Student: How does a nanobody grip a site made largely of helix surface, with small side chains, a few greasy ones and backbone groups that need hydrogen-bond partners? The target is a bacterial MoaD/ThiS family protein, and numbering is sequential along each chain.

Target: MAVVEFLGDLRKAAGRSTLDLEAGSVSGLLAALGNAISVQFASLLFNDGALQPDVEVLVNGRNIEFLQGLETDLGPTDRVTIFYSGVRGFPGG

Starting nanobody: QVQLAETGGGLVQPGGARTLSCAASESDISTFIVGWYRQAPGKPRELVAEISSLGLTDYGDSLKGRFTISRDNAANTVNLQMNNLAPEDTALYYCNAKRFTEPPLLSYWGQGTQVTVSS

Co-folded model of the target and the binder:
Amino acid sequence: MAVVEFLGDLRKAAGRSTLDLEAGSVSGLLAALGNAISVQFASLLFNDGALQPDVEVLVNGRNIEFLQGLETDLGPTDRVTIFYSGVRGFPGG
Amino acid sequence: QVQLAETGGGLVQPGGARTLSCAASESDISTFIVGWYRQAPGKPRELVAEISSLGLTDYGDSLKGRFTISRDNAANTVNLQMNNLAPEDTALYYCNAKRFTEPPLLSYWGQGTQVTVSS
């Protein structure tokens, strides 16, 4: 189970601070989040397989733009952080 | 493939109640988003209620409080309790199950069950 953490307004939209999910990749994790929370929540994160432009995703503190993007592999000890650009402590790009 | 069967429709008097049941066969829907939709003649199909795999719910406008969606993963069913029914609730009620995958959203529909509230 990877641990997903939501910050700022995404935490409010998810209705929770964290969620444990099984996923082999970031793209798989985003799909699982849609199923677990709602279609509307999924649309805040991605559209037609692409991450929404103001959404940031970190894997173990590193932005996926410096990894393999949505194809970044995930393991059971990974921590994924999702937030909108400009959340405190995580400046937007 | 997911096959969905709706039951519980029929004729009801105004102020009455009904429970619709959506049963999945041959496939486990516990990880799906499952919803009820309705369509009255000459109107677009509209969301009635939806429930996520975690049990989070959403309702169509003005239906919360009268209608309650619930899931029973052990029975592989999703139910819609409808209370205080009125003639404007007359419609064909459809069950829908959807699941995000890598990459597409899969979506499956039942054939629908008619609810008719006498005027």

Tutor: Its loops must fit the nonpolar patches while satisfying those polar groups. All structures and binding changes here are predictions, not measurements. Each variant is compared with the reference, the best design so far.

Student: What happens with binder serine 53 to aspartate and arginine 99 to asparagine?

Tutor: Predicted binding is much weaker, with no reliable placement. Ser53 in CDR2 hydrogen-bonds to the backbone of target Asn35, while Arg99 in CDR3 only grazes that residue. A negative charge near backbone carbonyls may be costly, but either edit could be responsible.

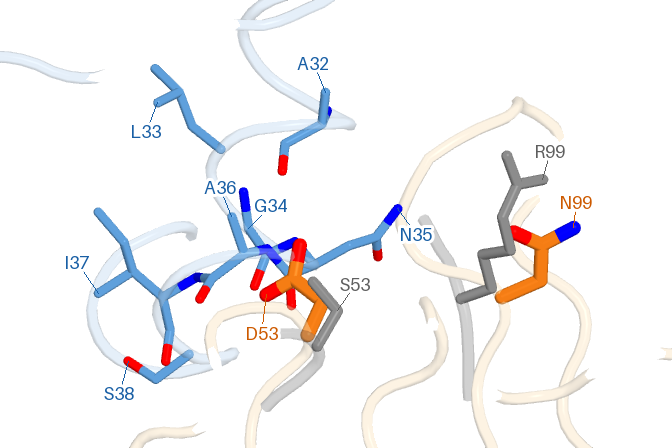
Serine 53 to aspartate and arginine 99 to asparagine, overlaid on the reference pose near target Asn35, with old side chains gray, new ones orange and target residues blue. The close-ups each come from a single predicted structure, whose polar contacts are dashed; only those that persist from model to model count as bonds in the text.

Student: And leucine 54 to valine with phenylalanine 100 to tyrosine?

Tutor: This variant is less likely to bind, by the model. Leu54 in CDR2 rests against target Leu19 and Ala36, whereas the shorter valine reaches only Ala36. In CDR3, Tyr100 keeps most of phenylalanine's contacts and its hydrogen bond to target Asn35, but no longer nestles against that residue. Either loss could matter.

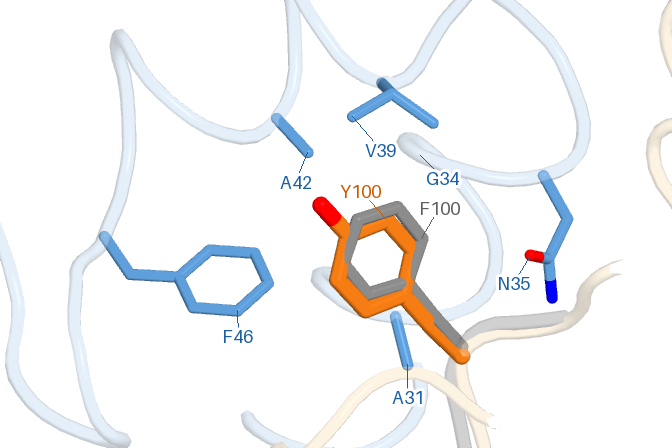
Phenylalanine 100 to tyrosine, with target Ala31, Asn35, Val39 and Phe46.

Student: What about serine 52 to glycine alone?

Tutor: Predicted binding is far weaker. Ser52 in CDR2 hydrogen-bonds to the backbone of target Ala36 and touches Ile37; with glycine, the model finds no dependable pose. Removing the hydroxyl probably removes an anchor, and may also loosen the loop.

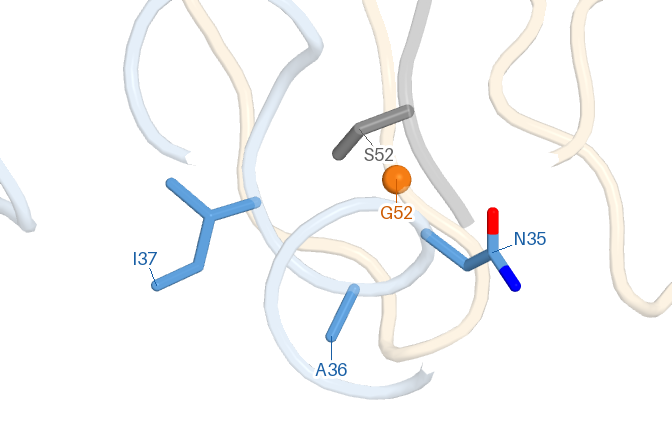
Serine 52 to glycine beside target Asn35, Ala36 and Ile37.

Student: Leucine 54 to isoleucine?

Tutor: Predicted binding is stronger, and this becomes the reference. Both isomers touch target Leu19 and Ala36. Elsewhere, binder Ser53 settles against target Asn35, while binder Ile33 loses target Val39 and binder Ser52 loses target Ile37. Isoleucine may seat the loop better, though the contacts alone don't explain the gain.

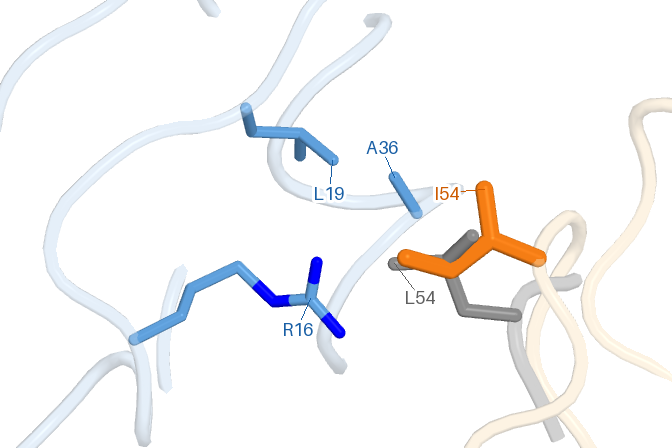
Leucine 54 to isoleucine, with target Arg16, Leu19 and Ala36.

Student: Serine 52 to tyrosine, together with glutamate 102 to histidine?

Tutor: The model finds this much less likely to bind and cannot place it with confidence. Tyrosine may be too bulky where serine meets target Ala36. Histidine also replaces a CDR3 glutamate that hydrogen-bonds to target Ser25, Ser27 and the Gly28 backbone, so the blame is uncertain.

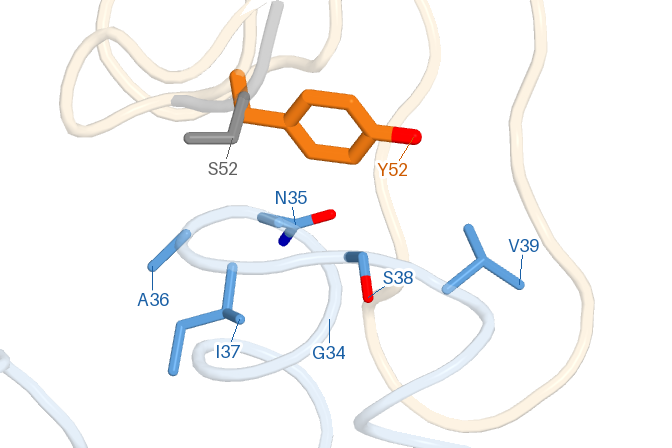
Serine 52 to tyrosine beside target residues Gly34 through Val39.

Student: How about phenylalanine 100 to valine and glutamate 102 to serine?

Tutor: The pair gives stronger predicted binding and is carried forward. Val100 keeps target Ala31, Gly34, Asn35 and Val39, plus the backbone hydrogen bond to Asn35, but gives up Ala42 and Phe46. Ser102 drops glutamate's hydrogen bonds and only brushes the target, while binder Ile33 gains target Ser38. Smaller residues may fit more comfortably, but neither edit can claim the credit alone.

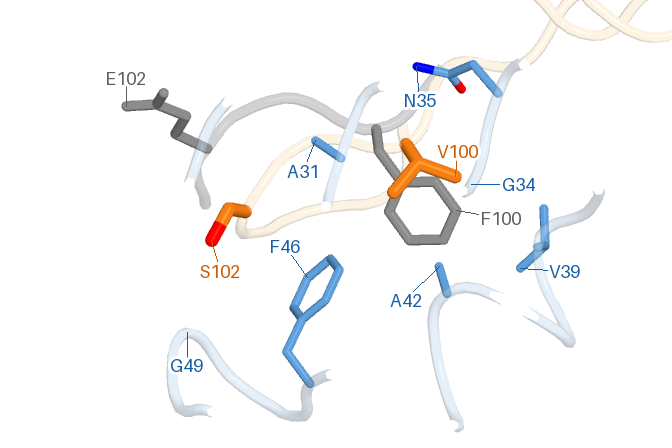
Phenylalanine 100 to valine and glutamate 102 to serine, with target Ala31, Asn35, Val39, Phe46 and Gly49.

Student: Then isoleucine 33 to valine with valine 100 to asparagine?

Tutor: Predicted binding is much weaker, and the pose is uncertain. Ile33 in CDR1 lies against target Asn35 and Ser38, which valine may struggle to reach. Asparagine at 100 puts a polar amide where valine covers target Ala31 and Val39, plausibly a poor match.

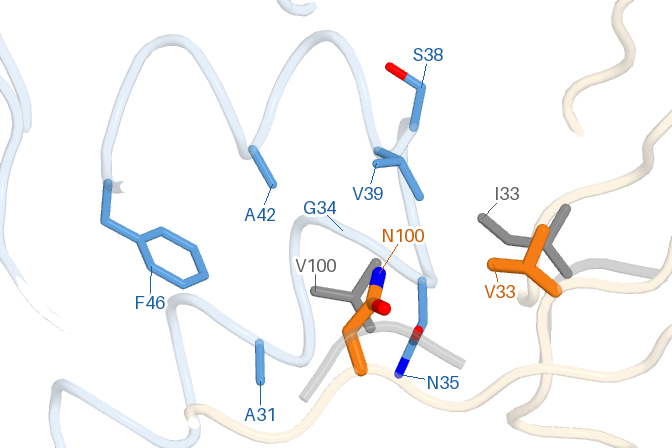
Valine 100 to asparagine and isoleucine 33 to valine, with target Ala31, Asn35, Ser38 and Val39.

Student: Serine 102 to glycine?

Tutor: Predicted binding is about the same, so serine stays. Serine skims target Ser27, Phe46 and Gly49; glycine skims Ala31 and Phe46, and binder Leu105 picks up target Val39. The serine side chain seems to contribute little here.

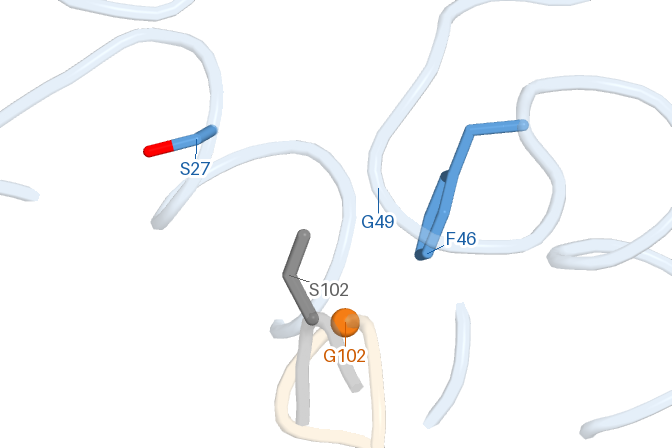
Serine 102 to glycine near target Ser27, Phe46 and Gly49.

Student: And serine 52 to glycine with isoleucine 54 to leucine?

Tutor: It is far less likely to bind, by the model. Gly52 loses the hydrogen bond to target Ala36, while Leu54 still touches target Leu19 and Ala36. New nonpolar contacts, such as binder Leu56 against target Ile37, don't compensate. Both edits go in directions already disfavored individually.

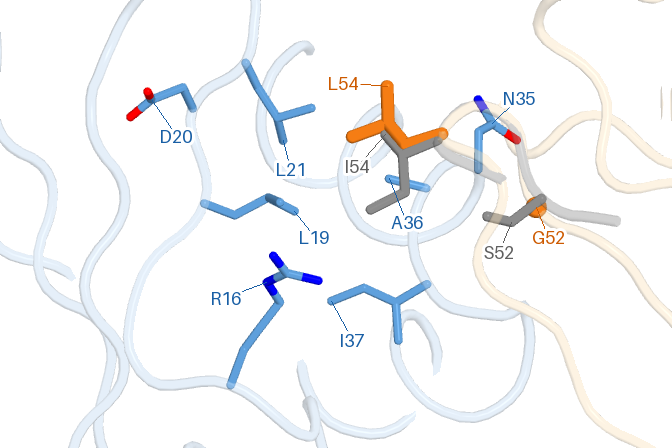
Isoleucine 54 to leucine and serine 52 to glycine, with target Leu19, Asn35, Ala36 and Ile37.

Student: What of threonine 31 to leucine and leucine 56 to glutamate?

Tutor: Predicted binding is much weaker, without a trustworthy pose. Thr31 in CDR1 only grazes target Asn35, and Leu56 in CDR2 lightly meets target Arg16, Ala36 and Ile37. Glutamate might pair with the arginine, but it also brings charge beside nonpolar groups. Such faint contacts leave the cause unclear.

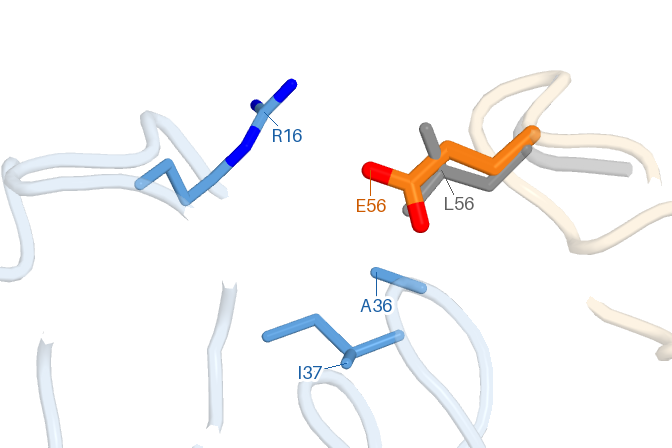
Leucine 56 to glutamate, overlaid on the reference pose near target Arg16, Ala36 and Ile37.

Student: Isoleucine 54 to leucine with valine 100 to phenylalanine?

Tutor: Restoring these starting residues makes predicted binding weaker. Phe100 regains target Ala42 and Phe46, but Leu54 misses target Leu19. Binder Ile33 also loses target Ser38, and binder Ser53 sits less snugly on target Asn35. The ring's wider reach doesn't rescue this combination.

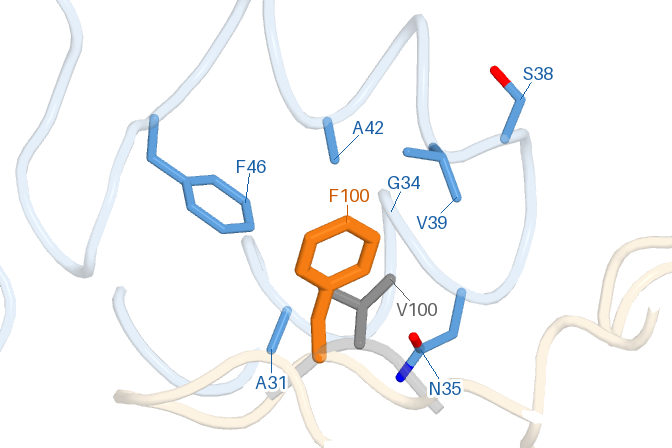
Valine 100 to phenylalanine, with target Asn35, Val39, Ala42 and Phe46.

Student: Serine 102 to threonine?

Tutor: Predicted binding hardly changes, and the reference stands. Threonine turns light touches into a firmer contact with target Ser27 and a backbone hydrogen bond with target Gly49. With glycine also tolerated, this position seems indifferent among these small residues.

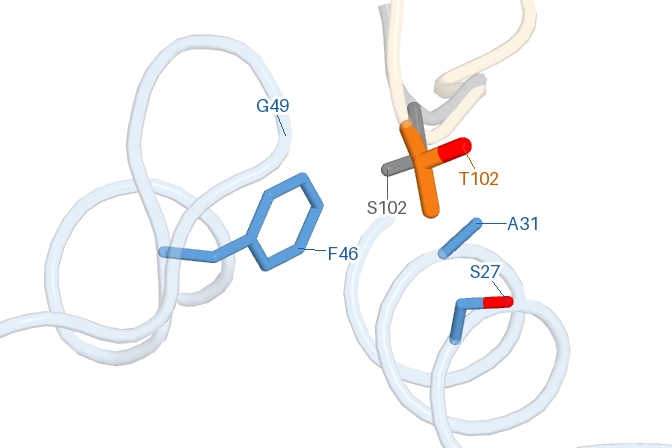
Serine 102 to threonine, with target Ser27, Ala31, Phe46 and Gly49.

Student: Serine 52 to histidine and valine 100 to lysine?

Tutor: By the model, binding is much less likely, and no convincing complex emerges. Histidine may crowd the spot where serine bonds to target Ala36, while lysine brings charge to the patch around target Ala31 and Val39. Either could be enough.

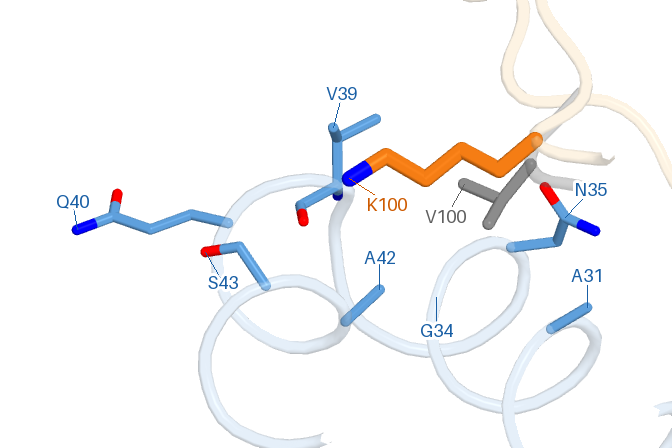
Valine 100 to lysine, overlaid on the reference pose near target Ala31, Asn35 and Val39.

Student: What does serine 53 to proline do?

Tutor: It leaves predicted binding far weaker, with the pose unresolved. Ser53 bonds backbone to backbone with target Asn35 and makes further hydrogen bonds to the Asn35 and Ala36 backbone. Proline has neither a backbone NH nor a hydroxyl, so it probably cannot sustain that network.

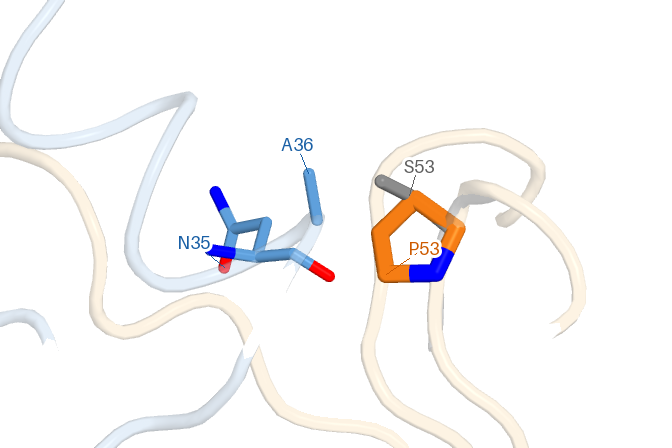
Serine 53 to proline, overlaid on the reference pose beside target Asn35 and Ala36.

Student: Isoleucine 33 to threonine with isoleucine 54 to lysine?

Tutor: Predicted binding is much weaker, and the nanobody docks differently. Thr33 leaves target Asn35 and Ser38 for Glu65 and Phe66. Lys54 leaves target Leu19 and Ala36 and forms salt bridges with Glu56 and Glu65. Those look attractive, but losing the two isoleucines' nonpolar contacts apparently costs more.

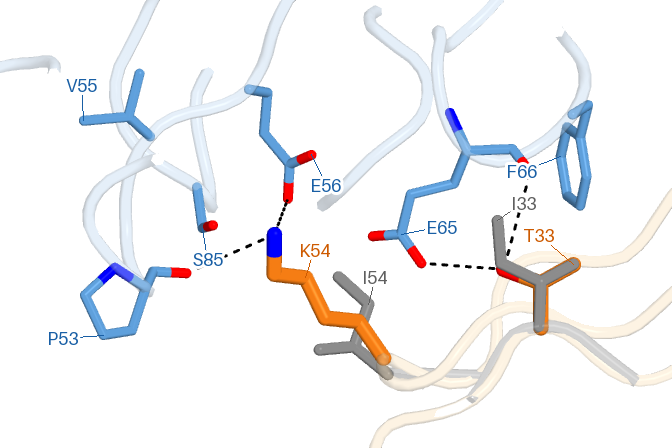
Isoleucine 54 to lysine and isoleucine 33 to threonine, with the old binder overlaid on the new pose near target Glu56, Glu65 and Phe66.

Student: Threonine 31 to asparagine and proline 104 to glycine?

Tutor: This variant is more likely to bind, by the model, and becomes the reference. Residue 31 still only brushes target Asn35, and residue 104 in CDR3 has no lasting target contact either way. Binder Ser102 gains a backbone hydrogen bond with target Gly49, perhaps through added loop flexibility. But that bond brought no gain with Thr102, so the cause remains uncertain.

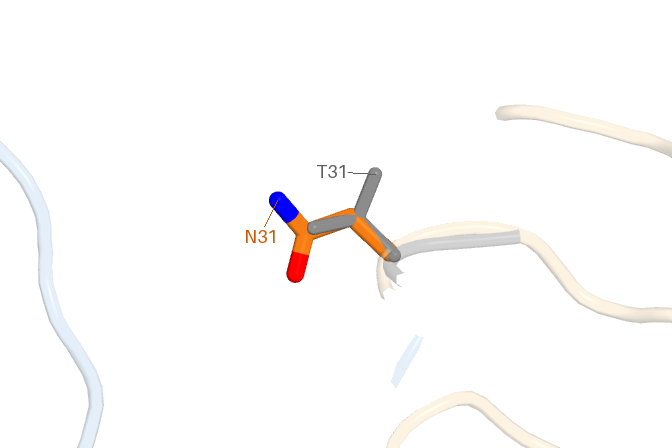
Threonine 31 to asparagine, with no target residue close enough to be drawn.

Student: Serine 52 to lysine with serine 53 to glycine?

Tutor: Much weaker predicted binding follows, with no credible pose. Both hydroxyls facing the backbone of target Asn35 and Ala36 are gone. Lysine is probably too long for that spacing, and glycine offers no side chain to compensate.

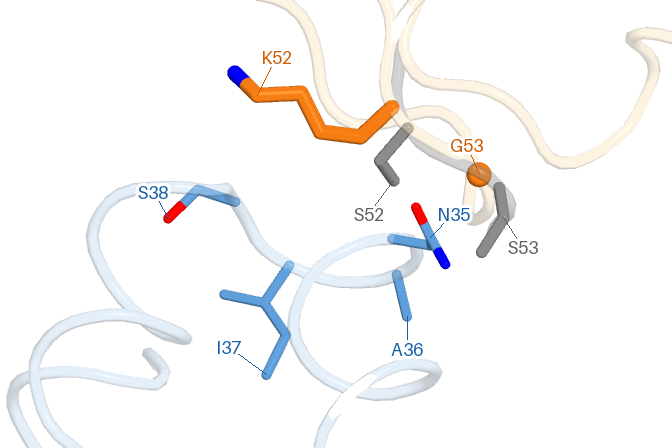
Serine 52 to lysine and serine 53 to glycine beside target Asn35 through Ser38.

Student: And arginine 99 to leucine with proline 103 to valine?

Tutor: Predicted binding is stronger, so both are kept. As before, residue 99 grazes target Asn35, and residue 103 grazes target Asp48 and Gly49. Binder Ser102 now rests against target Ser27. CDR3 may sit differently, but the contacts explain little and don't separate the edits.

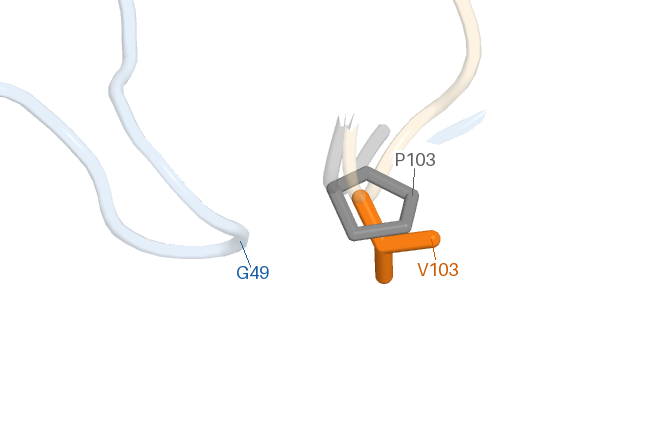
Proline 103 to valine near target Gly49.

Student: Which design comes out best overall?

Tutor: That last variant, with far stronger predicted binding than the start and a confidently modelled interface. It carries Asn31, Ile54, Leu99, Val100, Ser102, Val103 and Gly104.

Final nanobody: QVQLAETGGGLVQPGGARTLSCAASESDISNFIVGWYRQAPGKPRELVAEISSIGLTDYGDSLKGRFTISRDNAANTVNLQMNNLAPEDTALYYCNAKLVTSVGLLSYWGQGTQVTVSS

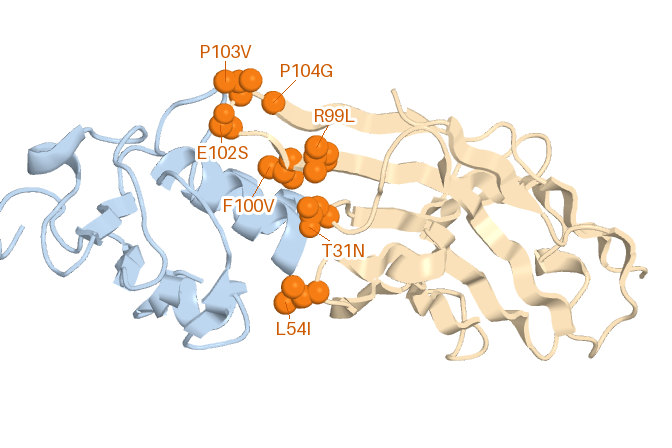
The final complex, with the target pale blue, the binder pale orange and side chains that differ from the start as orange spheres.

Student: So what does this target want from a binder?

Tutor: The predictions favor small hydrogen-bonding residues flanked by aliphatic ones. Binder Ser52 and Ser53 engage the backbone of target Asn35 and Ala36. Ile54 covers target Leu19 and Ala36, Ile33 meets target Asn35 and Ser38, and Val100 lies over target Ala31, Gly34 and Val39 while its backbone bonds to Asn35. Leu105 adds contact with target Val39, and position 102 accepts serine, threonine or glycine. Replacing the prolines at 103 and 104 is favored too, though only seen alongside other edits.

The predictions argue against replacing either CDR2 serine and, less certainly because those edits come in pairs, against polar or charged residues at 33, 54, 56 and 100. Extra contacts alone don't assure stronger predicted binding.